# Shaping a nanobody against a bacterial CRISPR-associated protein

The target is a bacterial CRISPR-associated protein, or possibly one domain of it. The site centres on a helix bearing both nonpolar and charged side chains, together with a neighbouring strand and loop.

Target sequence: MFINLSNHPFASWSSSQLSAAREYGELQEIAFPNIDPELSKAAVQKEAAACVTMILETYPTENLTVHIMGELTFCYYAVRLLKKAGIRCLASTTERIVEETEDHQKLVRFSFVQFREY

Starting nanobody: EVQLVESGGGLVQPGGSLTLSCAASGFTVSDYFMAWYRQAPGKKRELVAGIFSSGGTLYDDSVKGRFTISRDNAKNSVYLQMNSLRAEDTAVYYCARIIALESGAPDIVWGQGTLVTVSS

Predicted structure:
Amino acid sequence: MFINLSNHPFASWSSSQLSAAREYGELQEIAFPNIDPELSKAAVQKEAAACVTMILETYPTENLTVHIMGELTFCYYAVRLLKKAGIRCLASTTERIVEETEDHQKLVRFSFVQFREY
Amino acid sequence: EVQLVESGGGLVQPGGSLTLSCAASGFTVSDYFMAWYRQAPGKKRELVAGIFSSGGTLYDDSVKGRFTISRDNAKNSVYLQMNSLRAEDTAVYYCARIIALESGAPDIVWGQGTLVTVSS
């Protein structure tokens, strides 16, 4: 199973990114939580632990892969706990593409390259 | 004694709305990660939504934009507002309190469940 826990929902993924994710297993998605910028370190750790516990209790853990990208401090603690439980953790790599429009505005988009393990 | 009591389930037509309530006793809901799960006949129990002690929320993709989890600390209660209901939302809905223990074992308290049926 491949769980997308990130700020980038499957609906925004290219077909190539979706195909790459399917090689890890059946797709599942959980919206990345809002992390209050006023939270302390201990509070973020508590939220990450609760989230990881929810994942381990809700989904089969055999060959489980979690794609996680979002608020950095939450992601760090969540990845530590997931890896301690033997879960593969991935992030997406992207190529930043800058395109200039006819009205001289700059458009920035990101093109998927690969999954990279934490 | 720690207890979770769900209410507000019932029969509703597709496209309709329903509000589920979870009244907690024996603890303060704002101190914990509280969640709604659901279980349809012949299926595994699945996550619907969660709310952190901080008030941040988390949703399964299948319900995002249609369902809203909230809490009322004065009533020590958690709610699930369900809009644009579909036949596939038919399930028993459970409220849960989730704790990760330092030993790595979870401590999960489940409610008894409330039935939601979406049918014409």

All structures and binding changes here come from computer modelling, and none is measured. Residues are numbered sequentially along each chain, not by an antibody scheme. Each candidate makes replacements in the parent sequence, the best nanobody so far.

## Candidate 1

Q: What happens with tyrosine in place of Phe52 and valine in place of Pro106?

A: The candidate is predicted to bind far more weakly. In the parent, Phe52 of CDR2 rests against target Pro33, Glu47 and Cys51, while Pro106 of CDR3 meets target Glu57. The candidate cannot be placed reliably on the target, so its new contacts are unknown.

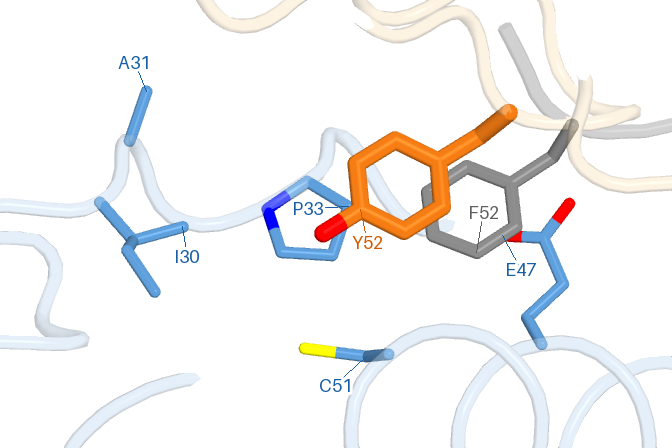
Tyrosine in place of Phe52 near target Pro33, Glu47 and Cys51, with the old side chain gray, the new one orange and target residues blue. The close-ups each come from a single predicted structure, whose polar contacts are dashed; the description keeps to bonds found in a majority of the models.

## Candidate 2

Q: How about proline in place of Ala100 and methionine in place of Ile108, both in CDR3?

A: The calculation favors this pair, which enters the parent sequence. Position 100 still touches target Ala49, and position 108 target Glu57, so the contacts do not explain the gain. Proline may stiffen the loop, but either replacement could be responsible.

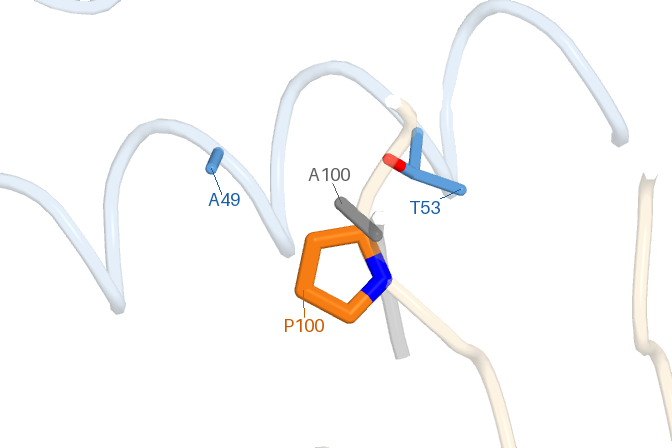
Proline in place of Ala100, beside target Ala49 and Thr53.

## Candidate 3

Q: What follows from phenylalanine in place of Leu58 and valine in place of Ile98?

A: Predicted binding weakens sharply. Leu58 lies against target Ile30, Pro33 and Met54, and Ile98 against target Thr53 and Met54. One side chain grows and the other shrinks around the same methionine, and no trustworthy complex emerges.

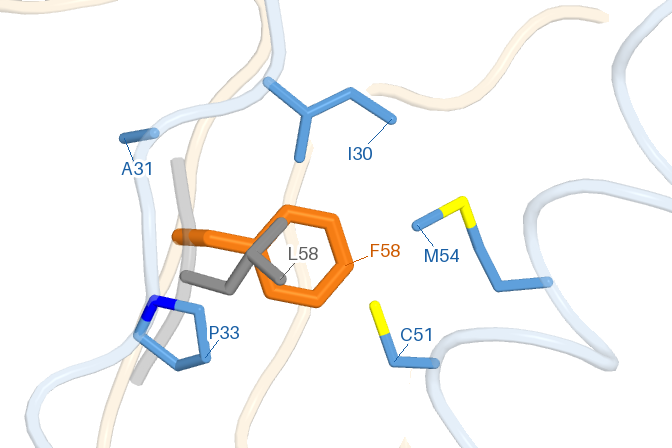
Phenylalanine in place of Leu58, near target Ile30, Pro33 and Met54.

## Candidate 4

Q: What do you expect from tryptophan in place of Ser54 and leucine in place of Met108?

A: The calculation disfavors them. Ser54 touches target Leu39 and hydrogen-bonds to target Glu47. Tryptophan instead lies against the target's Ile35, Leu39 and Glu47 and bonds to its Asn34 backbone, while binder Ser53 picks up a bond to that glutamate. Leu108 keeps the contact with target Glu57. A broader footprint evidently need not improve a design.

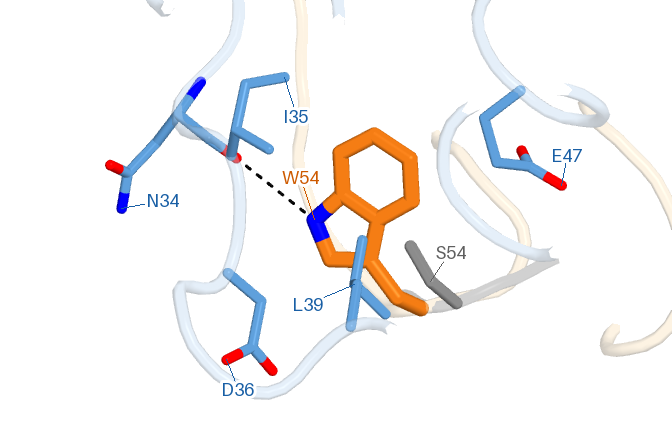
Tryptophan in place of Ser54, among target Asn34, Ile35, Leu39 and Glu47.

## Candidate 5

Q: And arginine in place of Ser54, with alanine in place of Pro106?

A: This is predicted to be strongly deleterious. Arginine might seem a natural partner for target Glu47, which Ser54 bonds to, but no dependable arrangement shows such a salt bridge. Disturbing Pro106, which leans on target Glu57, could matter as much.

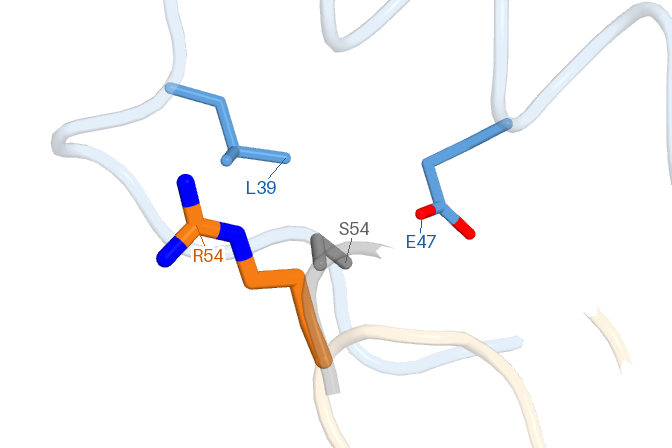
Arginine in place of Ser54, near target Leu39 and Glu47.

## Candidate 6

Q: What comes of asparagine in place of Phe33 and alanine in place of Leu58?

A: Much weaker binding is predicted, with no settled position on the target. Phe33 of CDR1 covers target Ala50 and Met54, and Leu58 also reaches that methionine. Shrinking both plausibly uncovers this nonpolar patch.

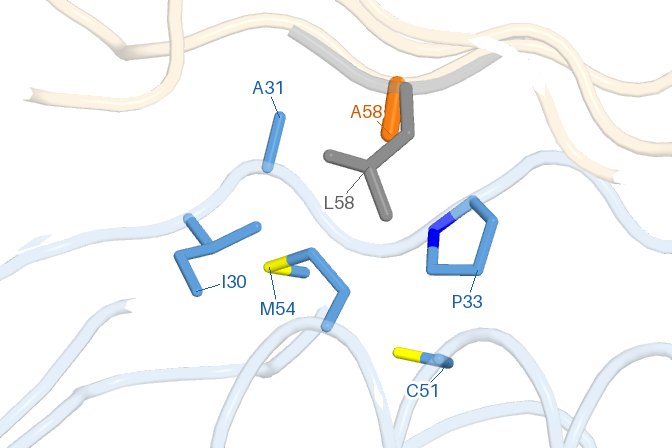
Alanine in place of Leu58, laid onto the parent's pose near target Ile30, Pro33 and Met54.

## Candidate 7

Q: How does tyrosine in place of Phe52 fare alongside valine in place of Leu101?

A: The pair is predicted to weaken binding. Tyrosine keeps target Pro33, Glu47 and Cys51 but loses target Ala50, which Phe52 reaches in this parent. Valine retains the contact and backbone hydrogen bond with target Thr53 but loses target Leu56. Binder Glu102 gains a contact with target Leu81, apparently too little compensation.

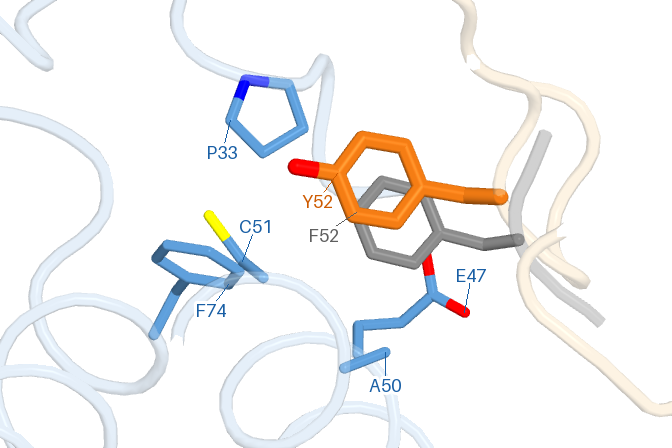
Tyrosine in place of Phe52, with target Pro33, Glu47, Ala50 and Cys51.

## Candidate 8

Q: What about tryptophan in place of Asp31 and leucine in place of Phe52?

A: The calculation strongly disfavors them and leaves the complex uncertain. Asp31 bonds to target Lys46 through its backbone, which tryptophan could in principle also do. Leucine lacks the flat ring that fits between target Pro33 and the helix, a possible cause that is not tested alone.

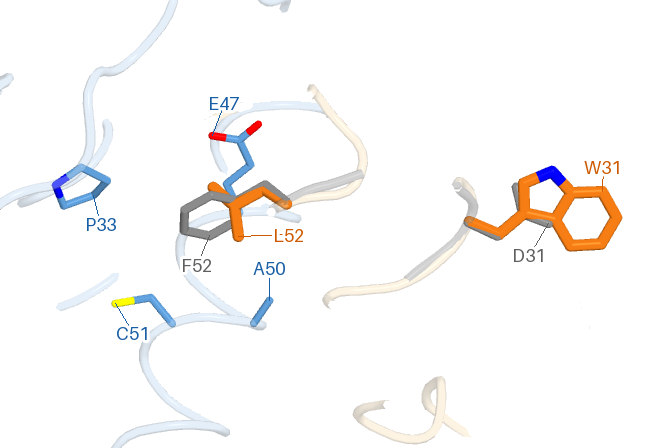
Leucine in place of Phe52 and tryptophan in place of Asp31, laid onto the parent's pose with target Pro33, Glu47, Ala50 and Cys51.

## Candidate 9

Q: Suppose we put phenylalanine in place of Leu58 and histidine in place of Pro106?

A: Modelled binding falls steeply. The parent's contacts, Leu58 with target Ile30, Pro33 and Met54 and Pro106 with target Glu57, cannot be followed into this candidate because its placement is unreliable.

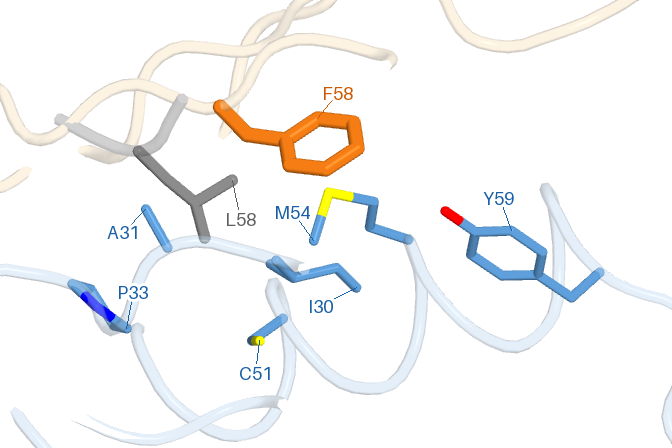
Phenylalanine in place of Leu58, with target Ile30, Ala31, Pro33 and Met54.

## Candidate 10

Q: What does phenylalanine in place of Leu58 do alone?

A: It is predicted to weaken binding greatly, again without a credible complex. The space beside target Ile30, Pro33 and Met54 probably cannot accept a rigid aromatic ring. This replacement could account for candidates 3 and 9, leaving the effects of their other replacements unknown.

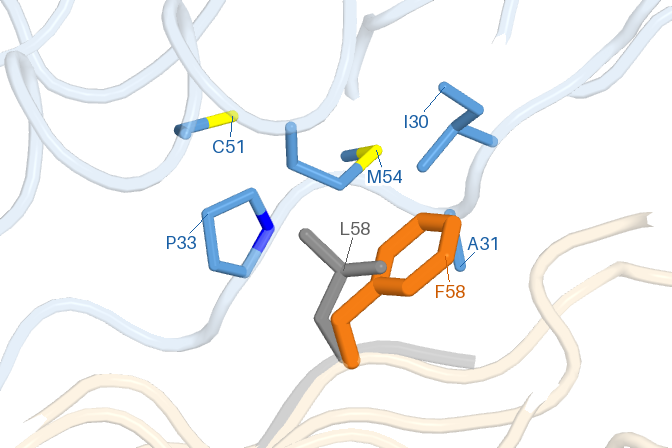
Phenylalanine in place of Leu58, laid onto the parent's pose beside target Ile30, Pro33 and Met54.

## Candidate 11

Q: Where do leucine in place of Phe52 and lysine in place of Ser54 lead?

A: To far weaker predicted binding and an unresolved interface. Both original residues meet target Glu47, one with a ring and one with a hydrogen bond. As in candidate 5, offering that glutamate a positive charge is not enough to carry the pair.

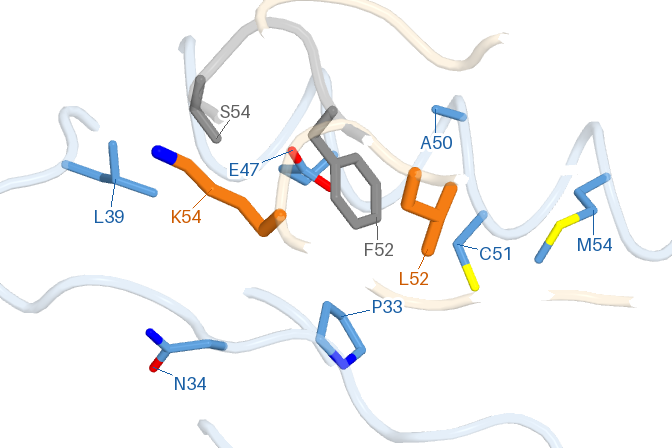
Leucine in place of Phe52 and lysine in place of Ser54, near target Pro33, Leu39, Glu47 and Cys51.

## Candidate 12

Q: What is the effect of aspartate in place of Gly56 and leucine in place of Tyr59?

A: They are predicted to be highly deleterious. Position 56 only grazes target Asn34, before and after. Tyr59 shares a main-chain hydrogen bond with target Ala31, whereas Leu59 makes no lasting contact. Since leucine has the same backbone groups, the loss suggests that this stretch of CDR2 shifts.

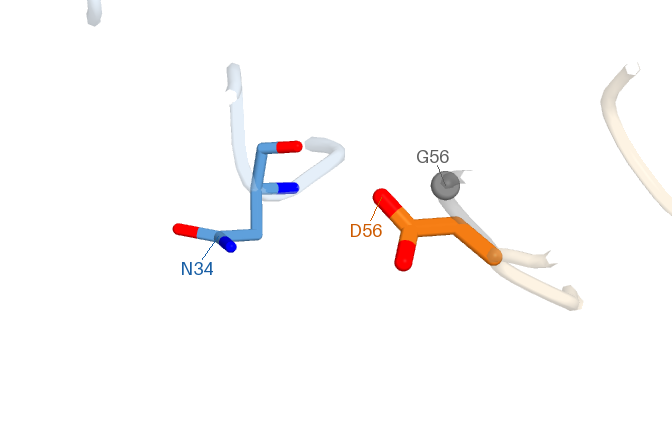
Aspartate in place of Gly56, beside target Asn34.

## Candidate 13

Q: What if we put tryptophan in place of Ser53 and leucine in place of Gly56?

A: The candidate is heavily disfavored by the calculation. Ser53 merely brushes target Lys46, and Gly56 target Asn34. Bulky residues might crowd the interface or distort the CDR2 turn, though no reliable structure shows either.

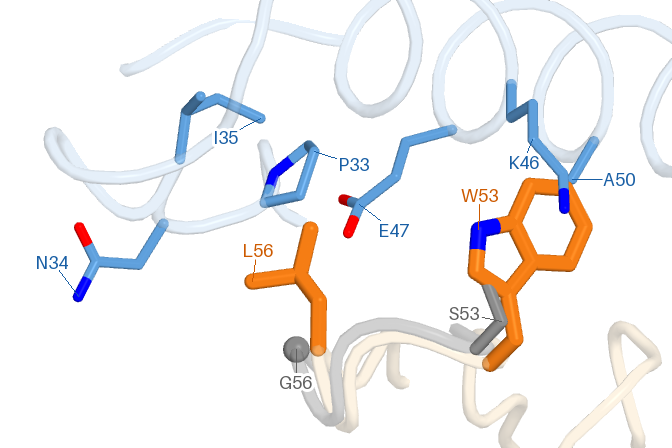
Tryptophan in place of Ser53 and leucine in place of Gly56, near target Pro33, Asn34, Lys46 and Glu47.

## Candidate 14

Q: How do aspartate in place of Ser54 and glycine in place of Pro100 fare?

A: They are expected to weaken binding severely, and the new contacts are indeterminate. Aspartate may repel target Glu47, the serine's hydrogen-bond partner, while glycine may loosen the loop where proline rests on target Ala49.

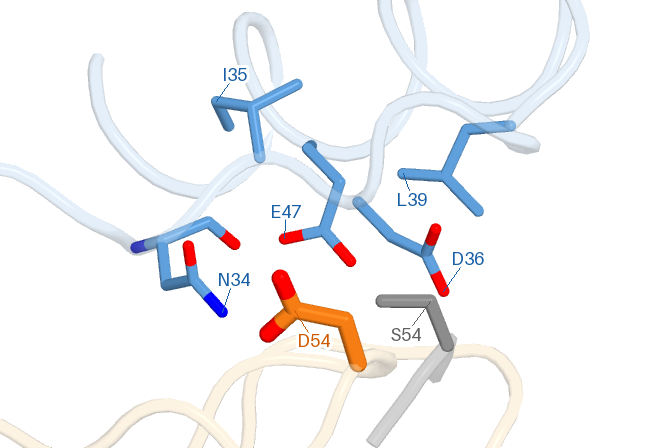
Aspartate in place of Ser54, near target Asp36, Leu39 and Glu47.

## Candidate 15

Q: What happens with only asparagine in place of Ile99?

A: The candidate is predicted to bind more tightly and becomes the parent sequence. Ile99 hardly reaches target Thr53, but Asn99 bonds to it through its own backbone. Nearby, binder Ile98 gains contact with target Ala50, binder Pro100 meets target Lys46, and binder Leu101 forms a main-chain hydrogen bond with target Ala49. The benefit seems indirect, with CDR3 settling closer against the helix.

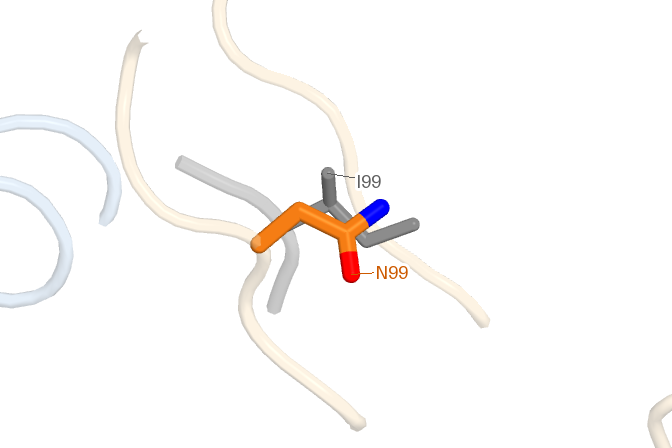
Asparagine in place of Ile99, with no target residue near enough to draw.

## Candidate 16

Q: What do you expect from glutamine in place of Leu58 and serine in place of Asp107?

A: The pair is predicted to be beneficial and is carried forward. In this parent, Leu58 only skims target Ile30, Ala31 and Met54, whereas glutamine hydrogen-bonds to the target's Ala31 backbone. A flexible amide may suit that exposed main chain. Position 107 stays marginal at target Thr53, though removing its charge could also contribute.

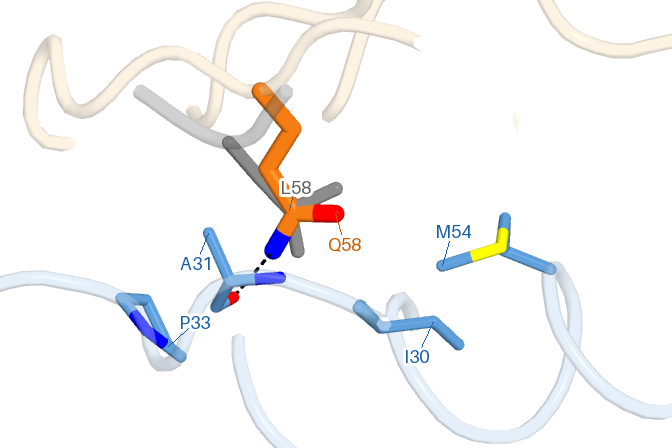
Glutamine in place of Leu58, with target Ile30, Ala31, Pro33 and Met54.

## Candidate 17

Q: How about methionine in place of Phe33 and serine in place of Gly56?

A: Together they are predicted to strengthen binding, and both join the parent sequence. Methionine preserves the nonpolar contacts with target Ala50 and Met54. Where glycine has no consistent partner, serine touches target Pro33 and bonds to the target's Asn34 backbone. That may explain the gain, but neither replacement is tested separately.

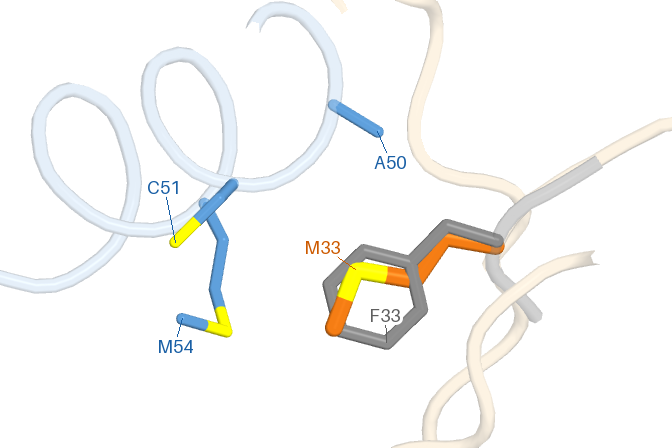
Methionine in place of Phe33, near target Ala50, Cys51 and Met54.

## Candidate 18

Q: What comes of isoleucine in place of Gln58 and arginine in place of Pro100?

A: The calculation disfavors them by a wide margin. Position 58 trades contact with target Ala31 for target Ile30. Proline sits against target Lys46 and Ala49, whereas arginine only grazes target Lys46 and Thr53, and binder Leu101 loses its main-chain bond to target Ala49. Binder Ser54, Asp60 and Asp61 gain contacts with target Leu39, Gln28 and Glu29, respectively, but a displaced CDR3 may outweigh these.

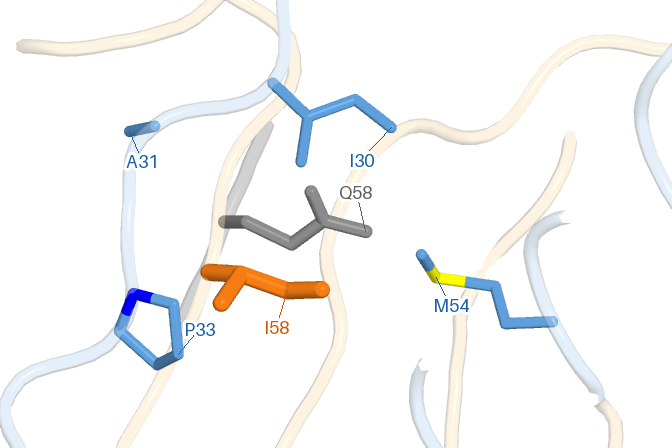
Isoleucine in place of Gln58, near target Ile30, Ala31, Pro33 and Met54.

## What this target wants

Candidate 17 is the best overall and is predicted to bind far more tightly than the starting nanobody. It carries Met33, Ser56, Gln58, Asn99, Pro100, Ser107 and Met108.

Final sequence: EVQLVESGGGLVQPGGSLTLSCAASGFTVSDYMMAWYRQAPGKKRELVAGIFSSGSTQYDDSVKGRFTISRDNAKNSVYLQMNSLRAEDTAVYYCARINPLESGAPSMVWGQGTLVTVSS

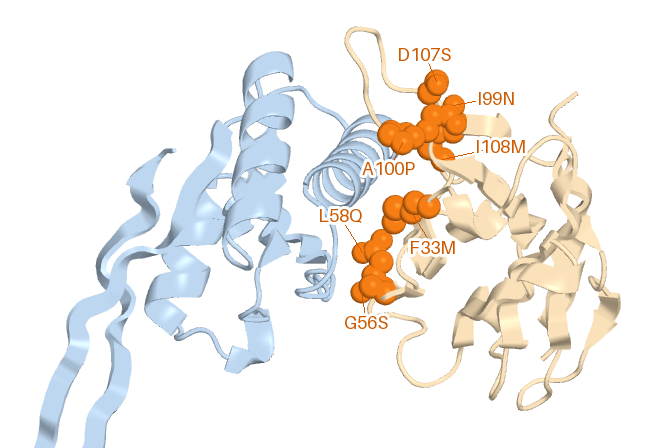
The final complex, with the target pale blue, the binder pale orange and side chains that differ from the start as orange spheres.

The predictions favor nonpolar cover along the helix. Binder Met33, Leu47 and Ile98 surround target Met54, and binder Phe52 spans target Pro33, Glu47 and Cys51. In CDR3, the favored design has asparagine at 99, proline at 100 and leucine at 101, a stretch whose backbone bonds to target Ala49 and Thr53. Binder Pro106 and Met108 lie against target Glu57.

Around that core, the predictions favor neutral hydrogen-bonding residues: binder Ser53 and Ser54 at target Glu47, binder Ser56 at target Asn34, and binder Tyr37 at target Thr58. Binder Gln58 sits against target Ala31, although its hydrogen bond does not persist in the final model.

The clearest thing to avoid is phenylalanine at binder position 58. Replacing binder Phe52 or Pro106, putting bulk or charge at 54, and giving up Pro100 are also disfavored, though only ever tested alongside another replacement. Candidates that lose a main-chain bond to target Ala31 or Ala49 fare much worse in the calculation, so watch what each replacement does to the neighbouring backbone.